# Fitting a nanobody to a Cro/CI family regulator

An aspartate sits on a short loop between two strands of our target, a bacterial Cro/CI family transcriptional regulator. In the starting model, a nanobody gathers aromatic rings around it while reaching across to a neighbouring helix.

Target sequence: MIETSLDKFVADKGQSEAARLLRVTAPAIHKALTAKRDIRVLEMPDGSFRAQEQRPFPSHTSAAHASGVT

Starting nanobody: QVQLQESGGGLVQAGGSLRLSCTTSGFTSDIYLLSWFRQAPGEEREFVGRILWGDDDTRYADSVKGRFTISRDNAKNTFYLQMNSLKTEDTAVYYCAAFSDDYPGPYWGQGTQVTVSS

This is the structural model for those sequences.
């Protein structure tokens, strides 16, 4: 499985082709790049592409506490 | 009506060469990606390589890199898999799979048998 940043993928393919390969809209790609989201493009085992966003770990624990509070 | 037809399979000696064809028809949207797969008896389908329609960028599985080449002929709506320096472990049914906006996943061909004898 091969991984590249969304920024590099768009630079290599152009915004329209990147949108087509990722099956998303060009505005969605532009918005993600402008927001500097940490998005990686993975080449899947079948040769298709998928975008995956990385997020901080750990996540909030307060939501689980709230659901259990008496 | 969408069709993918593989052809060019057969029996070949180890070290030999063979060229497979995948002819496409009936897609209403352009194909943006075509992949080749193979399946040996008792095994799962294995990725062989893929070509991107927009720029002809190719990628190959490590097991075939340097020996196999994917190409296309736009005038014939045909993709090719050129297989050189064939080995007995290349024996499999070979499939093409087309990706287009017509479908959420790939459309598969029916396969063509390749048999490599020692």
């Amino acid at each position: 499985m091969i991984e590249t940043s969304l920024d590099k993928f768009v630079a290599d393919k152009g915004q329209s082709e990147a949108a087509r390969l990722l099956r998303v809209t060009a505005p969605a790609i532009h918005k993600a790049l402008t927001a500097k989201r940490d998005i990686r493009v993975l080449e899947m085992p079948d040769g298709s592409f998928r975008a995956q966003e990385q997020r901080p770990f750990p996540s909030h624990t307060s939501a689980a506490h709230a659901s259990g509070v008496t | 009506q969408v069709q993918l037809q593989e052809s060019g399979g057969g029996l070949v000696q180890a070290g030999g060469s063979l060229r497979l064809s995948c002819t496409t028809s009936g897609f209403t949207s352009d194909i943006y990606l075509l992949s080749w797969f193979r399946q040996a008896p008792g095994e799962e389908r294995e990725f062989v390589g893929r070509i991107l329609w927009g720029d002809d960028d190719t990628r190959y599985a490590d097991s075939v890199k340097g020996r196999f080449t994917i190409s296309r002929d736009n005038a014939k709506n045909t993709f090719y898999l050129q297989m050189n320096s064939l080995k007995t472990e290349d024996t499999a049914v070979y499939y093409c799979a087309a990706f287009s906006d017509d479908y959420p996943g790939p459309y598969w061909g029916q396969g063509t048998q390749v048999t490599v004898s020692s």

That aspartate is D46. Nearby on the target are the strand residues E43, G47, S48 and F49, the helix carrying K13, E17, R20 and L21, and the loop residue R23. Numbering is sequential along each chain, not an antibody scheme.

All structures and outcomes here are computed predictions, and none has been checked by experiment. Each variant mutates the best nanobody so far, called the incumbent.

## 1. What do S to G at position 35 and L to Y at position 52 do?

Result: The variant is predicted to bind more weakly. In the incumbent, S35 hydrogen-bonds to the target's D46 backbone, and L52 rests against its L21 and F49. Glycine removes the bonding hydroxyl and tyrosine may crowd the hydrophobic patch, but the variant cannot be placed reliably enough to tell.

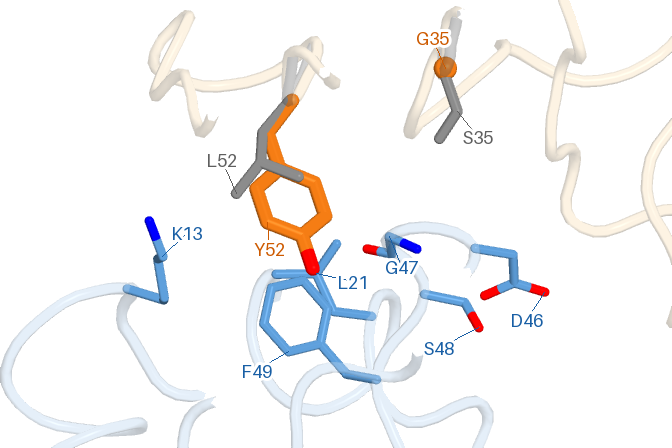
Mutations at positions 35 and 52 laid onto the earlier pose, with old side chains gray, new ones orange and target residues, including L21, D46 and F49, blue. Each close-up shows one of several predicted models, with close polar atoms joined by dashes; a bond that most other predictions lack is treated as absent in the text.

## 2. How does D to L at position 55 fare?

Result: Weaker binding is predicted. The nanobody's D55 forms a salt bridge with target K13, which leucine cannot do. The new pose is uncertain, but the missing charge is a likely cause.

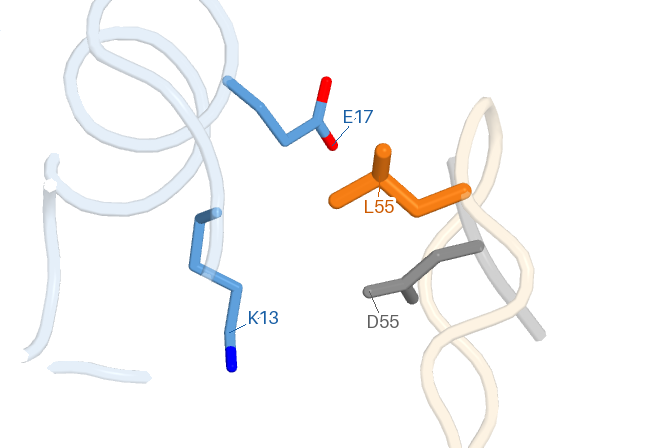
D to L at position 55, beside target K13 and E17.

## 3. What about F to W at position 99 with S to A at position 100?

Result: This pair is predicted to bind more tightly and becomes the incumbent. In CDR3, position 99 still lies against target D46 and S48, and the backbone at 100 still bonds to target R23. These unchanged contacts do not explain the gain.

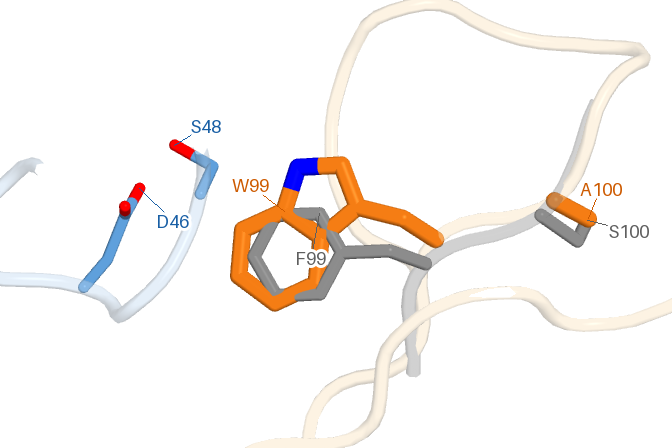
F to W at position 99 and S to A at position 100, with target D46 and S48.

## 4. What follows from D to Q at position 57 and P to Y at position 104?

Result: The nanobody is expected to bind more weakly. Its salt bridge from position 57 to target K13 becomes a hydrogen bond. P104 only grazed target R23, and Y104 finds no lasting partner.

Although the nanobody's Y103 now leans on R23, the backbones of A100, D101 and Y103 lose their hydrogen bonds to it. Proline's rigidity may have held that loop in shape.

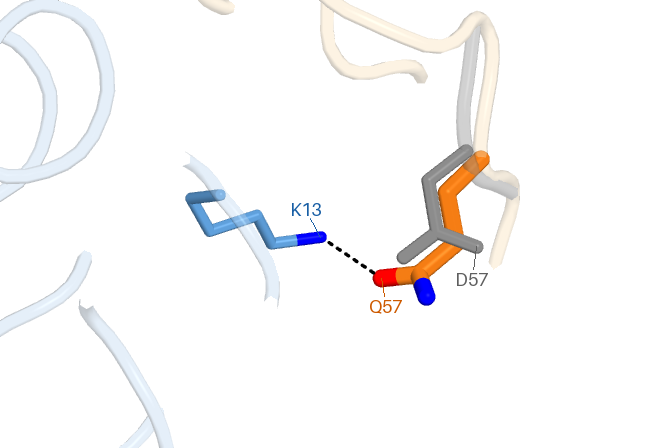
D to Q at position 57, beside target K13.

## 5. What does G to A at position 54 change?

Result: Predicted binding tightens, and A54 joins the incumbent. Glycine scarcely reached target E17, whereas alanine sits against it. The added methyl group plausibly fills a small gap beside the helix, and may also stiffen CDR2.

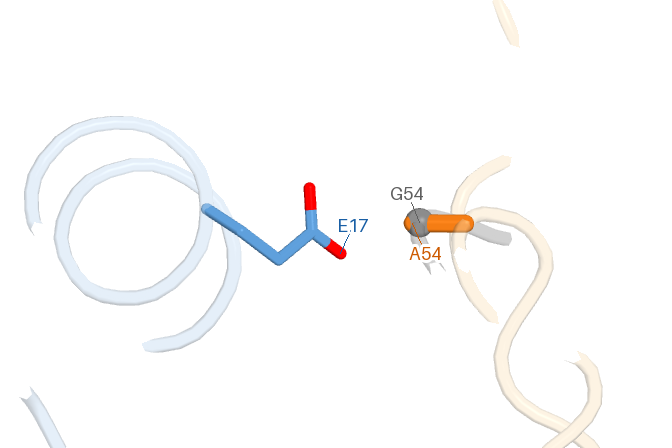
G to A at position 54, beside target E17.

## 6. How do D to G at position 56 and W to F at position 99 compare?

Result: Predicted binding is about the same, so the incumbent stays. Neither residue at 56 keeps hold of the target, and either ring at 99 meets its D46 and S48. Phenylalanine therefore seems a workable alternative to tryptophan.

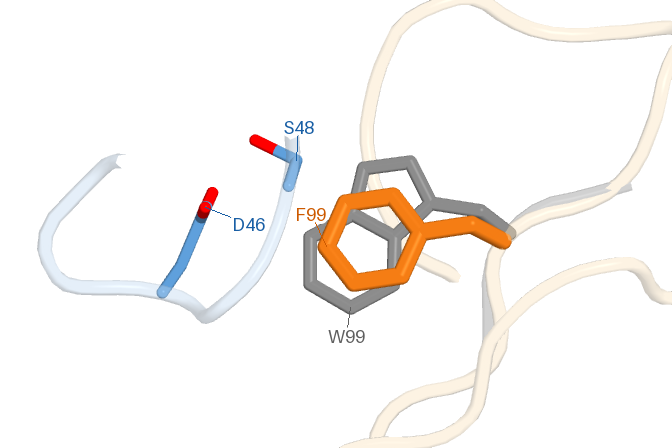
W to F at position 99, with target D46 and S48.

## 7. What happens with A to S at position 54 and W to P at position 99?

Result: The variant is predicted to bind far more weakly. It adopts a different pose, in which S54 leaves target E17 to brush T34, and P99 meets target Q15 instead of D46 and S48. Losing a broad ring while constraining the backbone could undo the original fit, though serine may contribute.

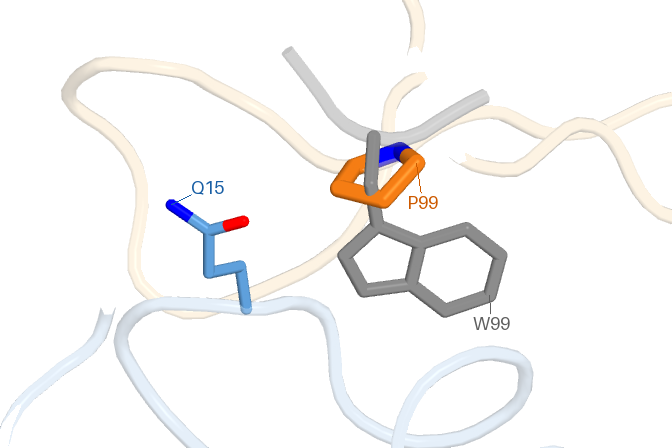
W to P at position 99 near target Q15, with the old binder laid onto the new pose.

## 8. And A to G at position 54 with W to F at position 99?

Result: Modelled binding weakens. F99 retains target D46 and S48, but G54 nearly loses touch with target E17. Read alongside variants 5 and 6, this points to the missing methyl group.

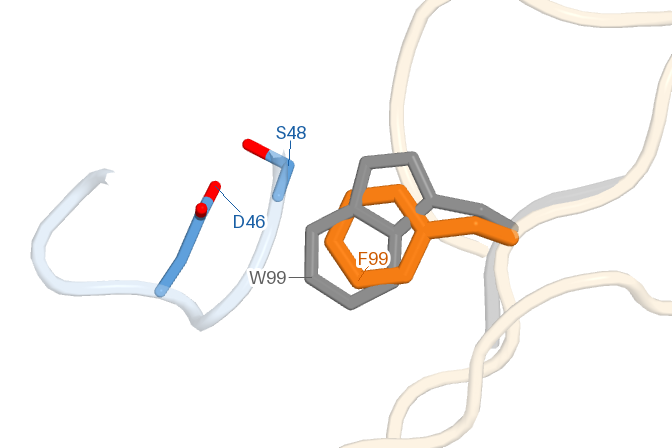
W to F at position 99, beside target D46 and S48.

## 9. Where do Y to F at position 32 and W to V at position 53 lead?

Result: The variant is predicted to bind more tightly, and both mutations carry forward. Y32 lay against target R20 and L21 and hydrogen-bonded to R23, while F32 nestles against all three. A plain ring may suit the leucine and the arginines' hydrocarbon stems. Position 53 has no persistent contact before or after, but could act indirectly.

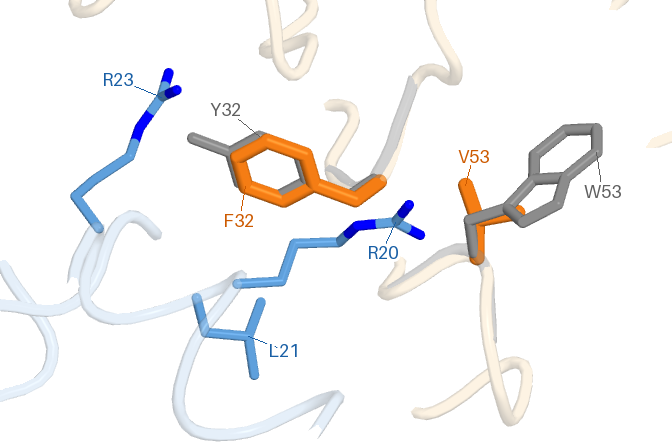
Y to F at position 32 and W to V at position 53, with target R20, L21 and R23.

## 10. What comes of R to Y at position 59 and D to R at position 101?

Result: Much weaker binding is predicted, with no dependable pose. The incumbent's R59 touches target I2 and forms a salt bridge with E43, while its D101 pairs with target R20. Both charge pairings are removed, and the new arginine may repel R20.

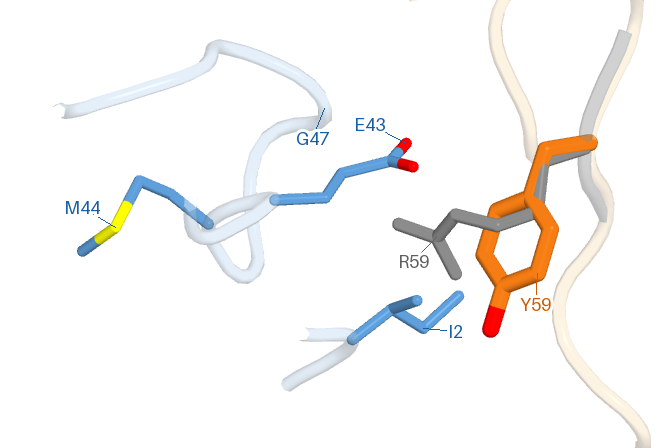
R to Y at position 59 laid onto the earlier pose, near target I2 and E43.

## 11. How about F to W at position 32 and R to Y at position 50?

Result: Predicted binding falls sharply, and the placement is unresolved. The nanobody's R50 pairs with target E43 and lies against G47, and tyrosine cannot supply that charge. Tryptophan might also be too bulky for the spot F32 occupies by target R20, L21 and R23.

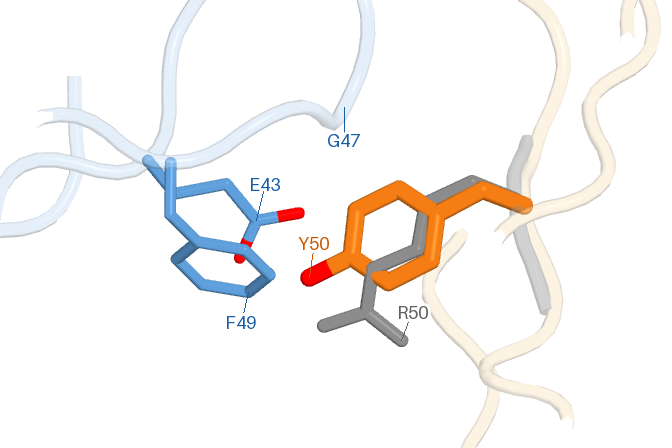
R to Y at position 50 laid onto the earlier pose, near target E43, G47 and F49.

## 12. What do L to Q at position 33 and D to K at position 57 bring?

Result: This variant is expected to bind far more weakly. Q33 trades leucine's packing against target G47 and S48 for a hydrogen bond to the G47 backbone. Position 57 switches its salt bridge from target K13 to D12. The new polar contacts apparently fail to make up for the old ones.

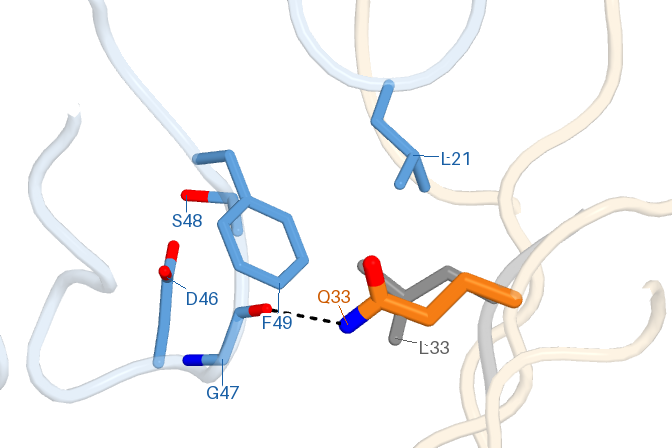
L to Q at position 33, with target residues including G47 and S48.

## 13. What is the effect of D to G at position 55 and R to L at position 59?

Result: Binding is modelled as much weaker, and no trustworthy pose emerges. The mutations remove the charges that paired with target K13 and E43. Leucine might still reach target I2, as R59 did, but cannot form a salt bridge.

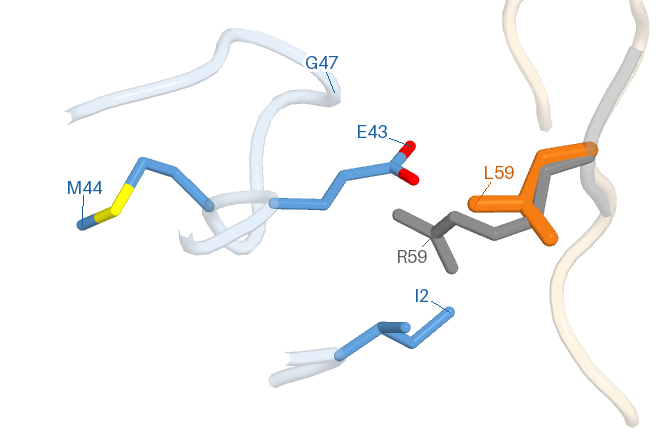
R to L at position 59 laid onto the earlier pose, near target I2 and E43.

## 14. How do D to G at position 30 and F to Y at position 32 play out?

Result: Predicted binding is essentially unchanged, and the incumbent is kept. The salt bridge from D30 to target R20 dwindles to a glancing touch. Y32 rests on target R20 and L21 and regains its hydrogen bond to R23. The bridge may be dispensable because the nanobody's D101 can also pair with R20.

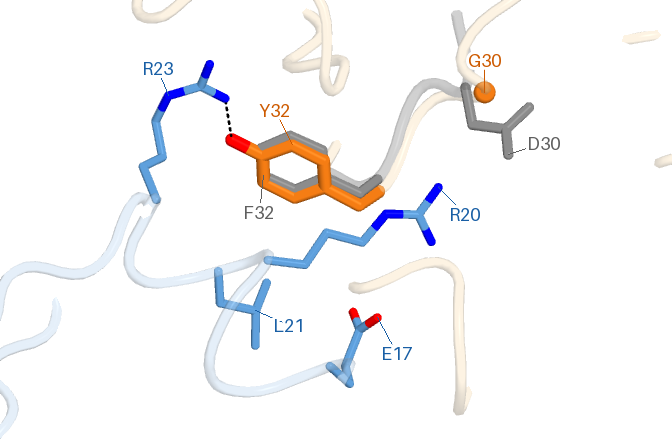
D to G at position 30 and F to Y at position 32, near target R20, L21 and R23.

## 15. What about L to T at position 33 with D to G at position 101?

Result: The pair is predicted to bind far more weakly. The shorter T33 only skims target L21 and G47, and G101 gives up the salt bridge to target R20. The losses also spread, suggesting a looser fit overall: D30 loses its bridge to target R20, F32 its packing with target R23, and F47 its contact with target G47.

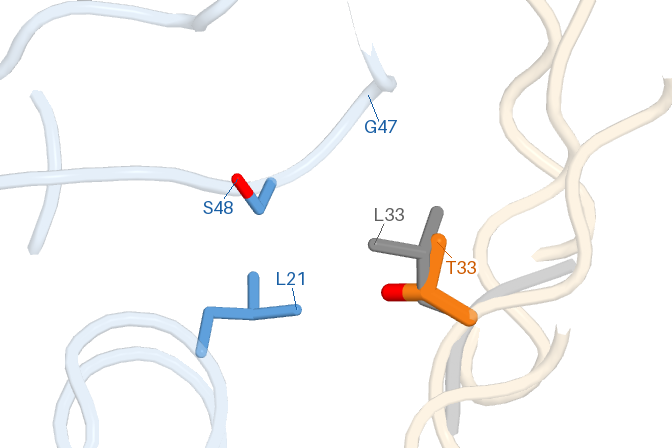
L to T at position 33, with target L21, G47 and S48.

## 16. How do L to V at position 52 and Y to W at position 103 fare?

Result: Expected binding drops steeply, without a reliable pose. Valine may be too short to reach target L21 and F49 as L52 does. Y103 bonds to target R23 through its backbone, which a larger ring could displace.

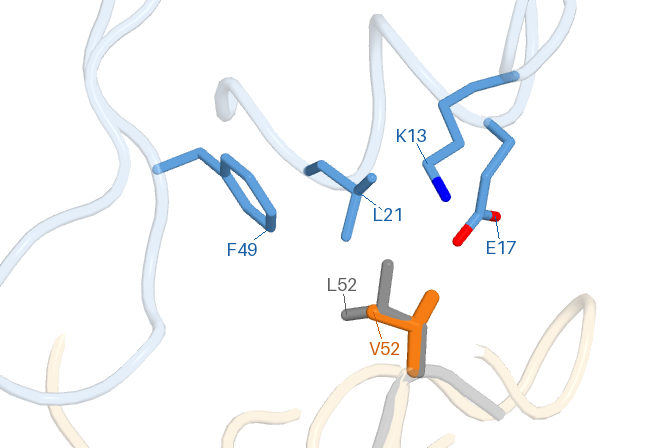
L to V at position 52 laid onto the earlier pose, near target L21 and F49.

## 17. What follows from F to G at position 32 and W to E at position 99?

Result: The nanobody is predicted to bind much more weakly, and its position is uncertain. It loses one ring against target R20, L21 and R23 and another against D46 and S48. Glutamate may also be repelled by D46.

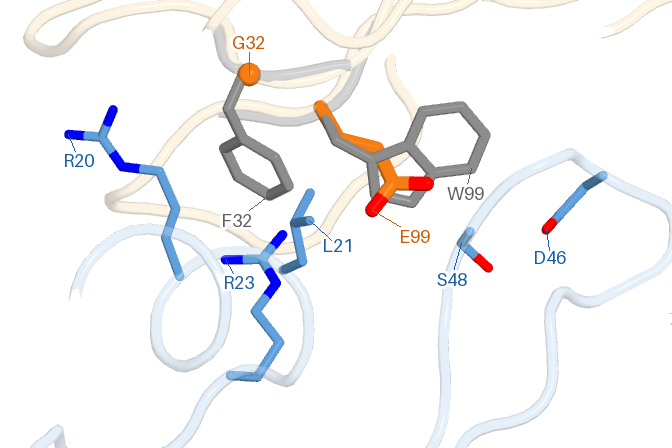
F to G at position 32 and W to E at position 99 laid onto the earlier pose, near target L21 and D46.

## 18. What do R to H at position 59 and Y to V at position 103 do?

Result: Far weaker binding is predicted, with no convincing pose. Histidine is shorter than arginine and mostly neutral, so it is probably a poor partner for target E43. Branched valine could also disturb the backbone bond from position 103 to target R23.

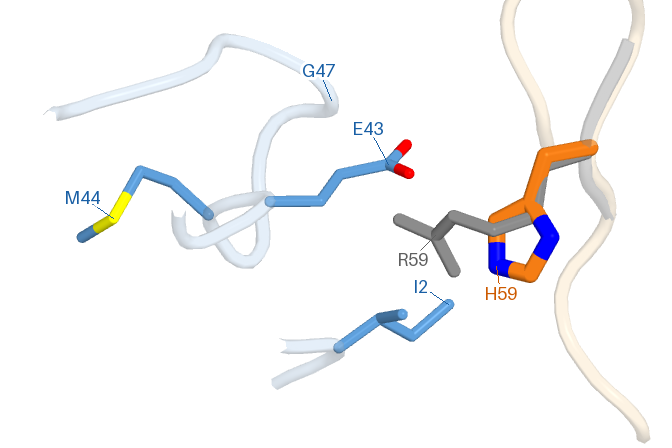
R to H at position 59 laid onto the earlier pose, near target I2 and E43.

## What this target wants

The best design is variant 9, predicted to bind far more tightly than the start, with moderate confidence in its modelled interface. It carries Y to F at position 32, W to V at position 53, G to A at position 54, F to W at position 99 and S to A at position 100.

Final nanobody: QVQLQESGGGLVQAGGSLRLSCTTSGFTSDIFLLSWFRQAPGEEREFVGRILVADDDTRYADSVKGRFTISRDNAKNTFYLQMNSLKTEDTAVYYCAAWADDYPGPYWGQGTQVTVSS

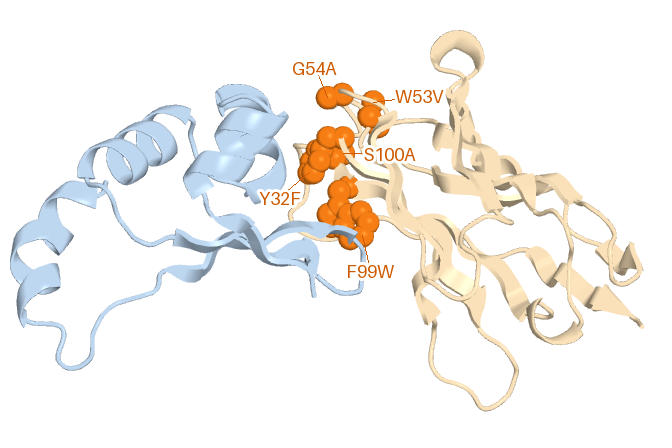
The final complex, with the target pale blue, the nanobody pale orange and side chains that differ from the start as orange spheres.

The predictions favor a closely packed centre. Aromatic rings at nanobody positions 37, 47 and 99 surround target D46, with S35 bonding to its backbone, although 37 and 47 were never varied. Leucines at 33 and 52 cover the strand and the neighbouring hydrophobic patch. Phenylalanine or tyrosine suits position 32, and alanine at 54, against target E17, is the only gain traced to a single mutation.

Around that centre, they favor complementary charges: aspartates at 55 and 57 for target K13, aspartate at 101 for target R20, and arginines at 50 and 59 for target E43. They also favor a CDR3 whose backbone stays within reach of target R23.

The changes to avoid are neutralizing or reversing those charges, replacing the two leucines, and removing the rings at 32 and 99. Most of these warnings come from paired mutations, so each position's share of the predicted loss remains an inference.